User: The target is a DinB-like domain-containing protein from Chitinophaga.

Target sequence: MLLAEGGNNSLLQGVTINENLFKESDKWFVMELLKWSERHFQFGYTPAYIPFFIERLRATAPRLDEMTVLVSEDLMEIREGGKWSVKEHIGHLSDIEILHDSRLEDLQSGHELRPGDPDNKATWAAHYNQYPINEMIYHFRQLRDNFIKRVEHFPVAVLEKKSLHPRLGQELSLADFLYFVAEHDNHHLTFIAALLRPYLP

Starting nanobody, numbered sequentially along the chain: QVQLQESGGGLVQAGGSLRLSCAASGSISNIFAMGWYRQAPGKLRELVAAIRPGLSPIYADSVKGRFTISRDNAKNTVYLQMNSLKAEDTAVYYCNAKTYIGLLREDYWGQGTQVTVSS

In silico complex, binder last:
């Protein structure tokens, strides 16, 4: 157990990979991926970053579409070791978008952000493996497009207002929140990519 | 609205060759990719080869160098030339076509054709 020591990430203690372990492994994909709960964030982005984060958010659905376009349905339903399937990761993105959307109201008022469900009960209850992948990606895209439209109409007067994130214990503005959402997208894209790698050239 | 007609499967000895054909008809102008998938007993359906206009064909690692996908655009037909067949290639082979209507992607499948490689 060791640390990744570059830049501002020296405290990745839960799944620690030091430089020596990396050199003994020639492949990134043998490395254990960080759990979302282990991620640390440094906030403080100004509103000038908002357009850049919006374009990351806009890109998630097209990336999902390209990653899955050649994969058969049944491969995307596999649960290795009781972990989520590709479809469950994508369905989760739709589930959490509802929370992201509701949190825009909290940010606008400066109130503490509504908490998430750490057990993700909605994702398990939805039985996402029963739905066609194309419908799931289309649904997520519609939710994300609406979220982005709401962000684009956020009142200018409150762009720098901050709300407390109850799990992180950190204050964040709209720009910080969009970064956080973009990082959450990337977390699941990374897990999806890892799941799909054995089945794609 | 896309119909796929497959042909060319059958029984062949190891080391032999087969050529599969898949003709697409119907609302074919929206097709952006065609390909072949296979499913062996007890296994999941896997990609074998795919072709998208303007891009190089894509092959599963297990078939590279042995299988070739090609397309006759005038006939809207894709072919899979399968050489140096092995017992592990035994499967039902399915033709697939993918369309976009707006942002909605749709998959169309043939009925499948059995390829059996005798050991």
């Amino acid at each position: 157990m060791l640390l990744a020591e570059g830049g501002n990430n020296s405290l990745l203690q839960g799944v620690t990979i030091n430089e020596n372990l990396f050199k003994e492994s020639d492949k990134w994909f043998v490395m254990e991926l960080l759990k979302w709960s282990e991620r640390h964030f440094q906030f403080g982005y100004t509103p000038a970053y908002i357009p850049f984060f919006i374009e990351r958010l806009r890109a998630t659905a097209p990336r999902l579409d390209e990653m899955t376009v050649l994969v058969s349905e049944d491969l995307m339903e596999i649960r290795e070791g009781g972990k989520w399937s590709v479809k469950e990761h994508i369905g989760h993105l739709s589930d959490i978008e509802i929370l992201h959307d509701s949190r825009l109201e909290d940010l606008q008022s400066g109130h503490e952000l509504r908490p998430g469900d750490p057990d993700n009960k909605a994702t398990w209850a939805a039985h996402y493996n029963q739905y066609p992948i194309n419908e799931m990606i289309y649904h997520f895209r519609q939710l994300r497009d609406n979220f982005i439209k709401r962000v684009e109409h956020f009142p200018v007067a409150v762009l720098e207002k901050k709300s407390l994130h109850p799990r992180l214990g950190q204050e964040l503005s709209l720009a910080d929140f969009l970064y956080f959402v973009a990082e959450h997208d990337n977390h699941h894209l990374t897990f999806i990519a890892a799941l799909l790698r054995p089945y794609l050239p | 609205q896309v119909q796929l007609q497959e042909s060319g499967g059958g029984l062949v000895q190891a080391g032999g060759s087969l050529r599969l054909s898949c003709a697409a008809s119907g609302s074919i102008s929206n097709i952006f990719a065609m390909g072949w998938y296979r499913q062996a007993p007890g296994k999941l359906r896997e990609l074998v080869a795919a072709i998208r206009p303007g891009l190089s064909p894509i092959y599963a690692d297990s078939v590279k160098g042995r299988f070739t996908i090609s397309r006759d655009n005038a006939k809207n037909t894709v072919y899979l030339q399968m050489n140096s067949l092995k017992a592990e290639d035994t499967a039902v082979y399915y033709c697939n076509a993918k369309t976009y209507i707006g942002l909605l992607r749709e998959d169309y499948w043939g009925q499948g054709t059995q390829v059996t490689v005798s050991s």

Model: All structures and outcomes here come from computational prediction, so real binding may differ.

User: The nanobody's Ile101, in CDR3, has no stable contact with the target. What does Ile101Glu do?

Model: The modelled interface is essentially unchanged. Glu101 makes no lasting contact either, which probably explains why a charge can replace a hydrophobic side chain here. The starting design remains the reference, the best design so far.

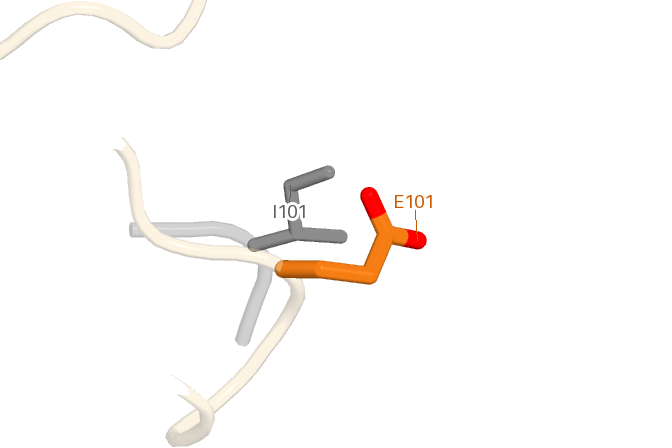
Ile101Glu has no target residue near enough to draw; close-ups show old side chains in gray, new ones in orange and target residues in blue. Here and below, any dashes link polar atoms that lie close in one sampled model; only those that persist from model to model count as bonds in the text.

User: What about Pro53Thr? This CDR2 proline has no steady partner on the target.

Model: The modelled interface improves, and this candidate becomes the reference. Thr53 also lacks a steady partner, so contacts do not explain the gain. Removing proline's backbone constraint may let the loop settle differently.

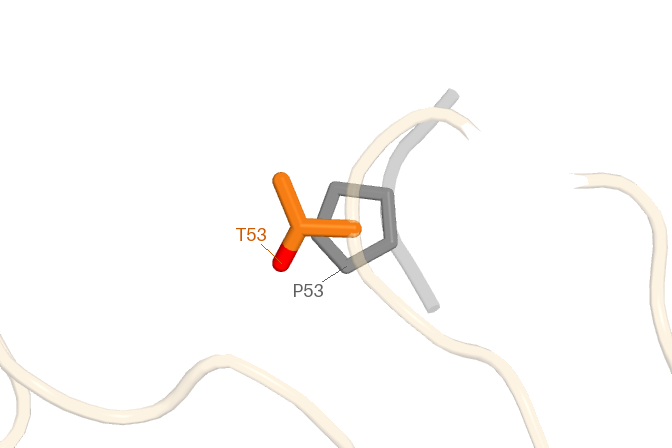
Pro53Thr, with no target residue close enough to show.

User: Next is Ile58Val/Leu103Tyr. In CDR2, Ile58 rests against the target's Pro201, while Leu103 in CDR3 lies against its Tyr138 and Arg141.

Model: Together they improve the modelled interface, and both are carried forward. Val58 and Tyr103 keep the same partners. An aromatic ring may fit the target's tyrosine and flat arginine head better than leucine does, but neither mutation can be credited separately.

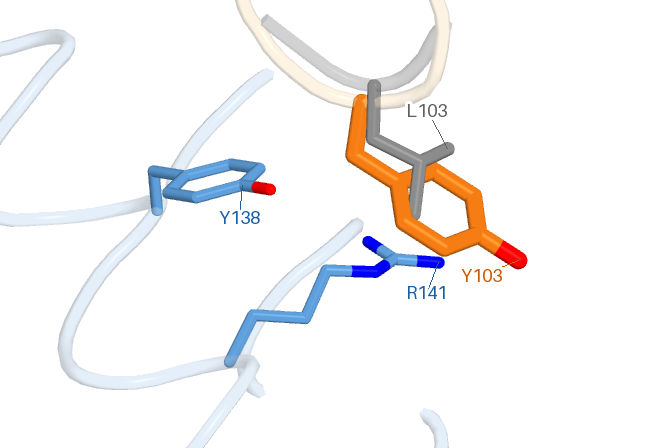
Leu103Tyr beside the target's Tyr138 and Arg141.

User: Arg52 in CDR2 forms a salt bridge with the target's Glu66. Lys98 in CDR3 hydrogen-bonds to the backbone of the target's Val69 and touches Val69 and Leu70. How does Arg52Met/Lys98Arg fare?

Model: The modelled interface deteriorates sharply, with no reliable docking arrangement, so the reference stays. Methionine cannot form the salt bridge, and arginine, though still positive, may be the wrong shape for lysine's place. Either could be responsible.

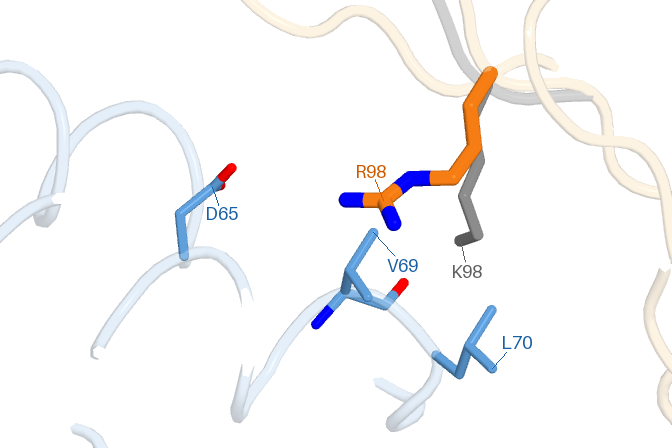
Lys98Arg overlaid on the reference pose, near the target's Asp65, Val69 and Leu70.

User: And Phe32Thr/Tyr103Ile? Phe32 in CDR1 leans on the target's Val69, and Tyr103 on its Tyr138 and Arg141.

Model: This pair causes a large deterioration in the modelled interface and is dropped. The nanobody cannot be placed with confidence. Two rings give way to smaller, branched side chains, plausibly weakening both patches. Leucine served at 103 earlier, so a ring is not strictly required there.

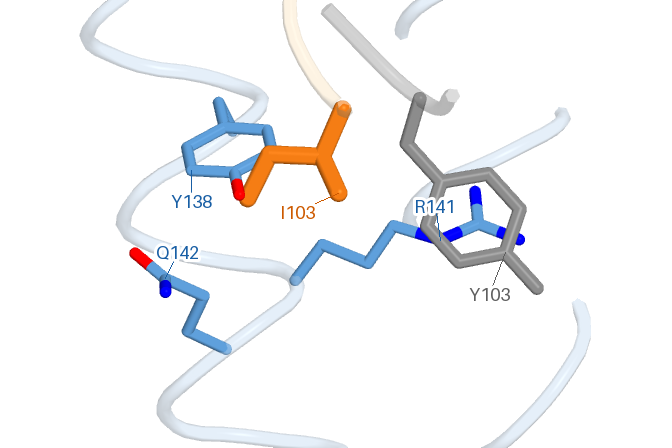
Tyr103Ile overlaid on the reference pose, with the target's Tyr138, Arg141 and Gln142.

User: Arg52Tyr/Tyr59Phe changes two CDR2 residues: the arginine paired with the target's Glu66, and a tyrosine that only grazes its Pro201. What happens?

Model: The modelled interface deteriorates greatly, and the reference stands. No dependable pose emerges. Position 59 loses just a hydroxyl at the edge of the site, so the lost charge at 52 is the likelier cause, though it is not isolated.

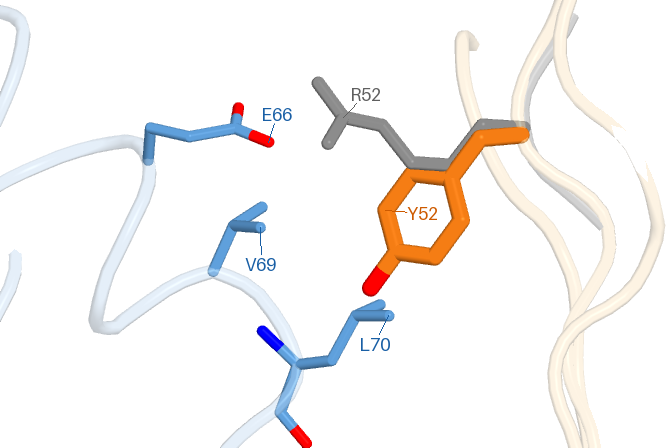
Arg52Tyr overlaid on the reference pose, near the target's Glu66, Val69 and Leu70.

User: How about Ser56Pro/Glu106Leu? Ser56 in CDR2 has no persistent target contact, and Glu106 in CDR3 just brushes the target's Asn134.

Model: With these, the modelled interface improves, making this the new reference. Pro56 still has no persistent contact and Leu106 only brushes Asn134, so the contacts offer no explanation. Proline might stiffen CDR2, or removing a negative charge might suit a site containing the target's Asp65 and Glu66.

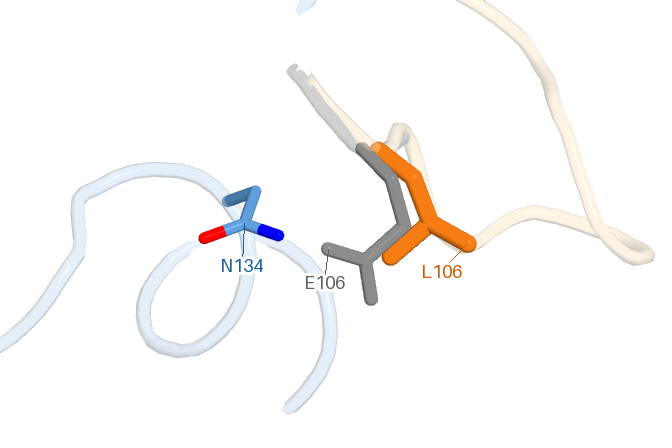
Glu106Leu next to the target's Asn134.

User: Ser29 in CDR1 makes no steady contact with the target. What comes of Ser29Asp?

Model: The modelled interface stays about level, and the mutation is not kept. Asp29 finds no regular partner, and its charge is probably too far from the target to matter.

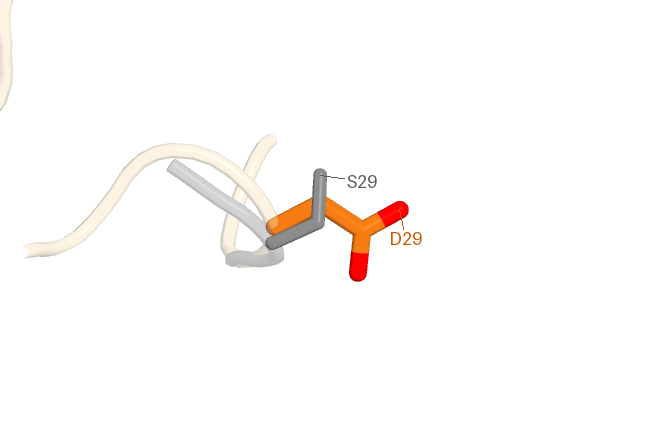
Ser29Asp, with no target residue within drawing range.

User: Its CDR1 neighbor Ile28 also lacks a stable target contact. What does Ile28Thr do?

Model: There is little change in the modelled interface, so the reference holds. The smaller, more polar Thr28 has no stable contact either, suggesting that this stretch of CDR1 contributes little directly.

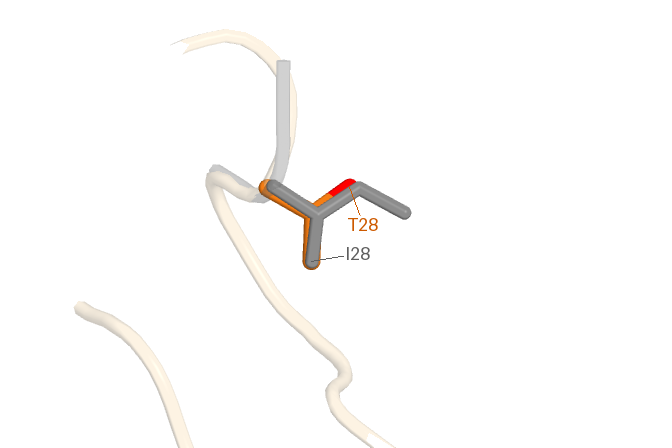
Ile28Thr, with no target residue near enough to appear.

User: Consider Lys98Val/Leu104Gly in CDR3. In the current reference, Lys98 touches the target's Val69 and hydrogen-bonds to its backbone, while Leu104 sits against its Asn134 and Tyr138.

Model: The modelled interface deteriorates severely, leaving no trustworthy pose, and the candidate is set aside. Valine cannot supply lysine's side-chain hydrogen bond, while glycine removes the packing surface and may loosen the loop. Both losses could contribute.

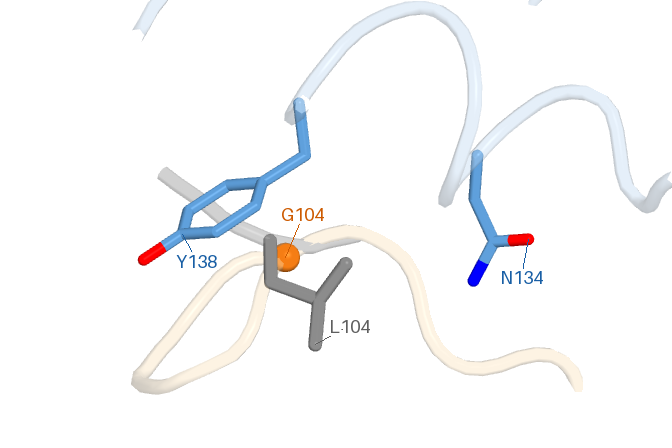
Leu104Gly overlaid on the reference pose, beside the target's Asn134 and Tyr138.

User: In CDR3, Tyr100 lies against the target's Asp65 and hydrogen-bonds to it, and Leu104 contacts its Asn134 and Tyr138. What about Tyr100Arg/Leu104Asn?

Model: The modelled interface deteriorates, and the reference is retained. Arg100 forms a salt bridge with Asp65, and the nanobody's Arg52 gains a contact with the target's Leu70. However, Asn104 only skims Asn134, and both it and the nanobody's Tyr103 lose contact with Tyr138. The lost packing seems to outweigh the new charge pair, though the two mutations cannot be judged separately.

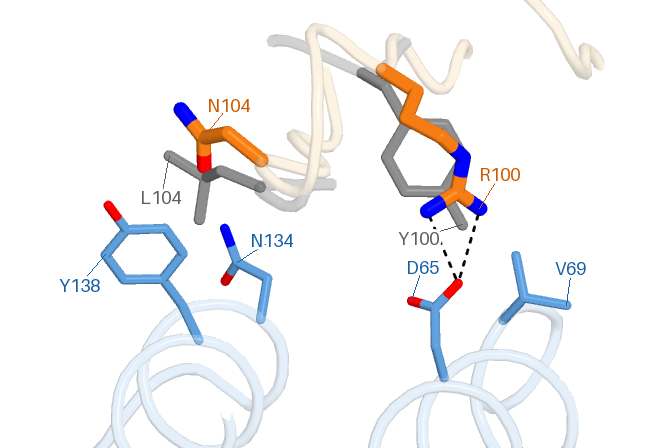
Tyr100Arg/Leu104Asn with the target's Asp65, Val69, Asn134 and Tyr138.

User: Arg105 in CDR3 forms a salt bridge with the target's Asp65, hydrogen-bonds to that residue's backbone and to Thr68, and rests on Val69. Its own backbone bonds to the target's Asn134, which Leu106 lightly touches. How does Arg105Leu/Leu106Ile do?

Model: A steep deterioration of the modelled interface follows, and neither mutation is kept. The pose becomes uncertain. Leucine can make none of arginine's polar side-chain contacts, which probably matters more than the modest swap at 106.

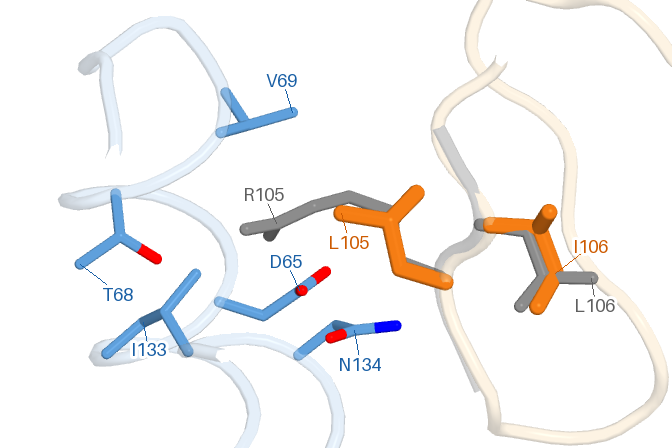
Arg105Leu/Leu106Ile overlaid on the reference pose, near the target's Asp65, Thr68, Val69 and Asn134.

User: What is predicted for Arg52Phe/Leu104Tyr? Arg52 pairs with the target's Glu66, and Leu104 nestles against its Asn134 and Tyr138.

Model: The modelled interface deteriorates heavily, so the reference is unchanged. No convincing placement is found. Phenylalanine leaves Glu66 without its positive partner, and tyrosine may be too bulky for leucine's spot, but their shares of the loss are unknown.

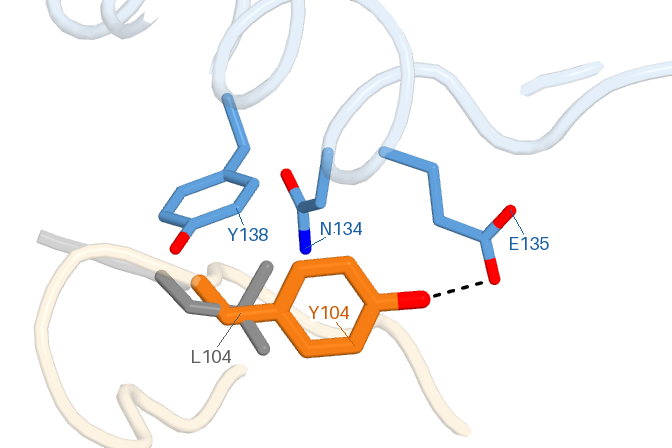
Leu104Tyr with the target's Asn134, Glu135 and Tyr138.

User: And Tyr103Phe/Arg105Tyr? Tyr103 contacts the target's Tyr138 and Arg141, while Arg105 links its Asp65, Thr68, Val69 and Asn134.

Model: Here the modelled interface deteriorates drastically, and the candidate is discarded. It has no well-defined pose. Phenylalanine preserves the ring at 103, so suspicion falls on 105, where tyrosine has no positive charge and cannot donate several hydrogen bonds at once.

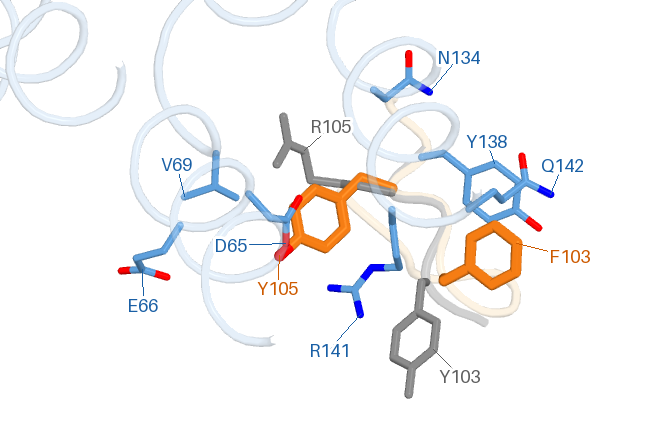
Tyr103Phe/Arg105Tyr overlaid on the reference pose, with the target's Asp65, Val69, Asn134, Tyr138 and Arg141.

User: Phe32Met/Arg52Pro replaces the ring on the target's Val69 and the partner of its Glu66. What is the result?

Model: The deterioration in the modelled interface is large, and the reference remains. The nanobody has no assured position on the target. Proline removes the salt bridge and may distort CDR2, while flexible methionine may cover Val69 less well than a ring.

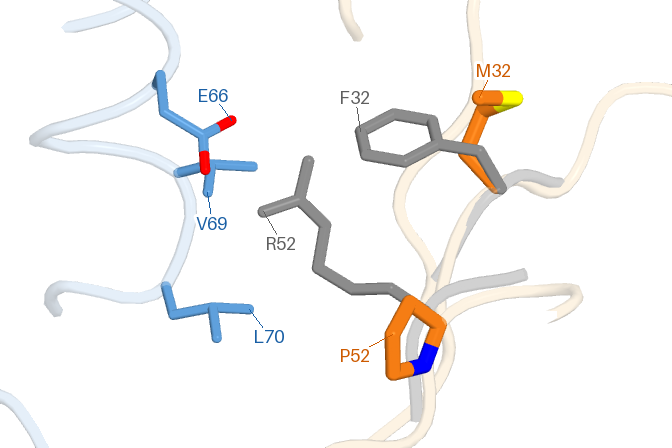
Phe32Met/Arg52Pro overlaid on the reference pose, near the target's Glu66, Val69 and Leu70.

User: What about Lys98Ile/Arg105Trp? Both original residues touch the target's Val69; Lys98 bonds to its backbone, and Arg105 to Asp65, Thr68 and Asn134.

Model: The modelled interface deteriorates profoundly, and the pair is not adopted. No reliable pose remains. Two positive hydrogen-bond donors become largely hydrophobic side chains, which likely suit the target's carboxylate and backbone oxygens poorly.

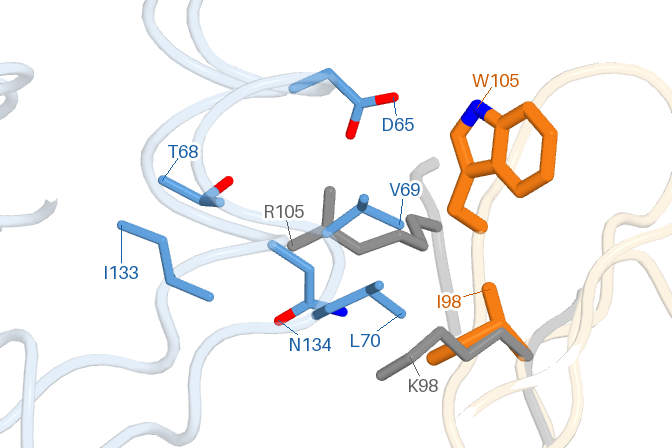
Lys98Ile/Arg105Trp overlaid on the reference pose, with the target's Asp65, Thr68, Val69 and Leu70.

User: Which design comes out best overall?

Model: The one carrying Pro53Thr/Ser56Pro/Ile58Val/Leu103Tyr/Glu106Leu. Its modelled interface is greatly improved over the start, although the prediction is only moderately confident.

Final sequence: QVQLQESGGGLVQAGGSLRLSCAASGSISNIFAMGWYRQAPGKLRELVAAIRTGLPPVYADSVKGRFTISRDNAKNTVYLQMNSLKAEDTAVYYCNAKTYIGYLRLDYWGQGTQVTVSS

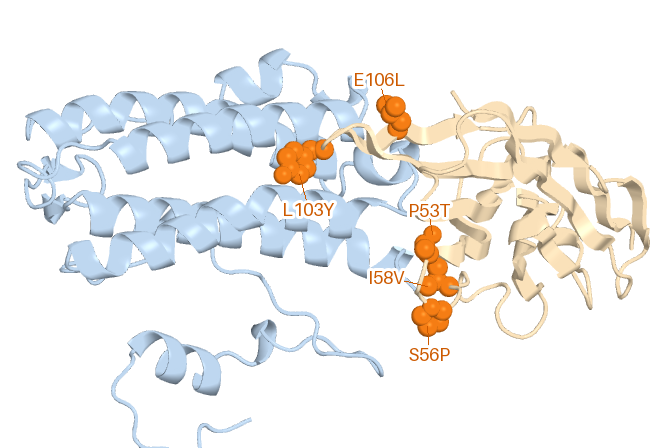
The whole final complex, with the target in pale blue, the nanobody in pale orange and side chains that differ from the start as orange spheres.

User: What does this target want from a binder?

Model: The predictions favor positive, hydrogen-bonding side chains along the target's stretch from Asp65 to Val69. On the nanobody, that means Arg105 for Asp65 and Thr68, Arg52 for Glu66, and Lys98 for the Val69 backbone. Every candidate replacing one of these loses its pose, although each carries a second mutation. Tyr100 adds a hydrogen bond to Asp65.

They also favor nonpolar packing nearby: Phe32 on the target's Val69, Leu104 on its Asn134 and Tyr138, and a large residue such as Tyr103 on its Tyr138 and Arg141. The framework contributes too, though no candidate varies it. The nanobody's Tyr37, Leu47 and Ala50 surround the target's Leu70, with Tyr37 bonding to its backbone. The nanobody's Leu44 meets the target's Asp74, Leu75 and Ile78, and the backbone of Arg45 bonds to the target's Ser72 and Asp74.

The predicted gains come from candidates that preserve this core while adjusting nanobody positions 53, 56, 58, 103 and 106, and the substitutions at 28, 29 and 101 make little difference. The predictions argue against removing the core's positive charges, assuming arginine can stand in for Lys98, or giving up packing on the target's Val69 and Tyr138, even when a new salt bridge comes with the change.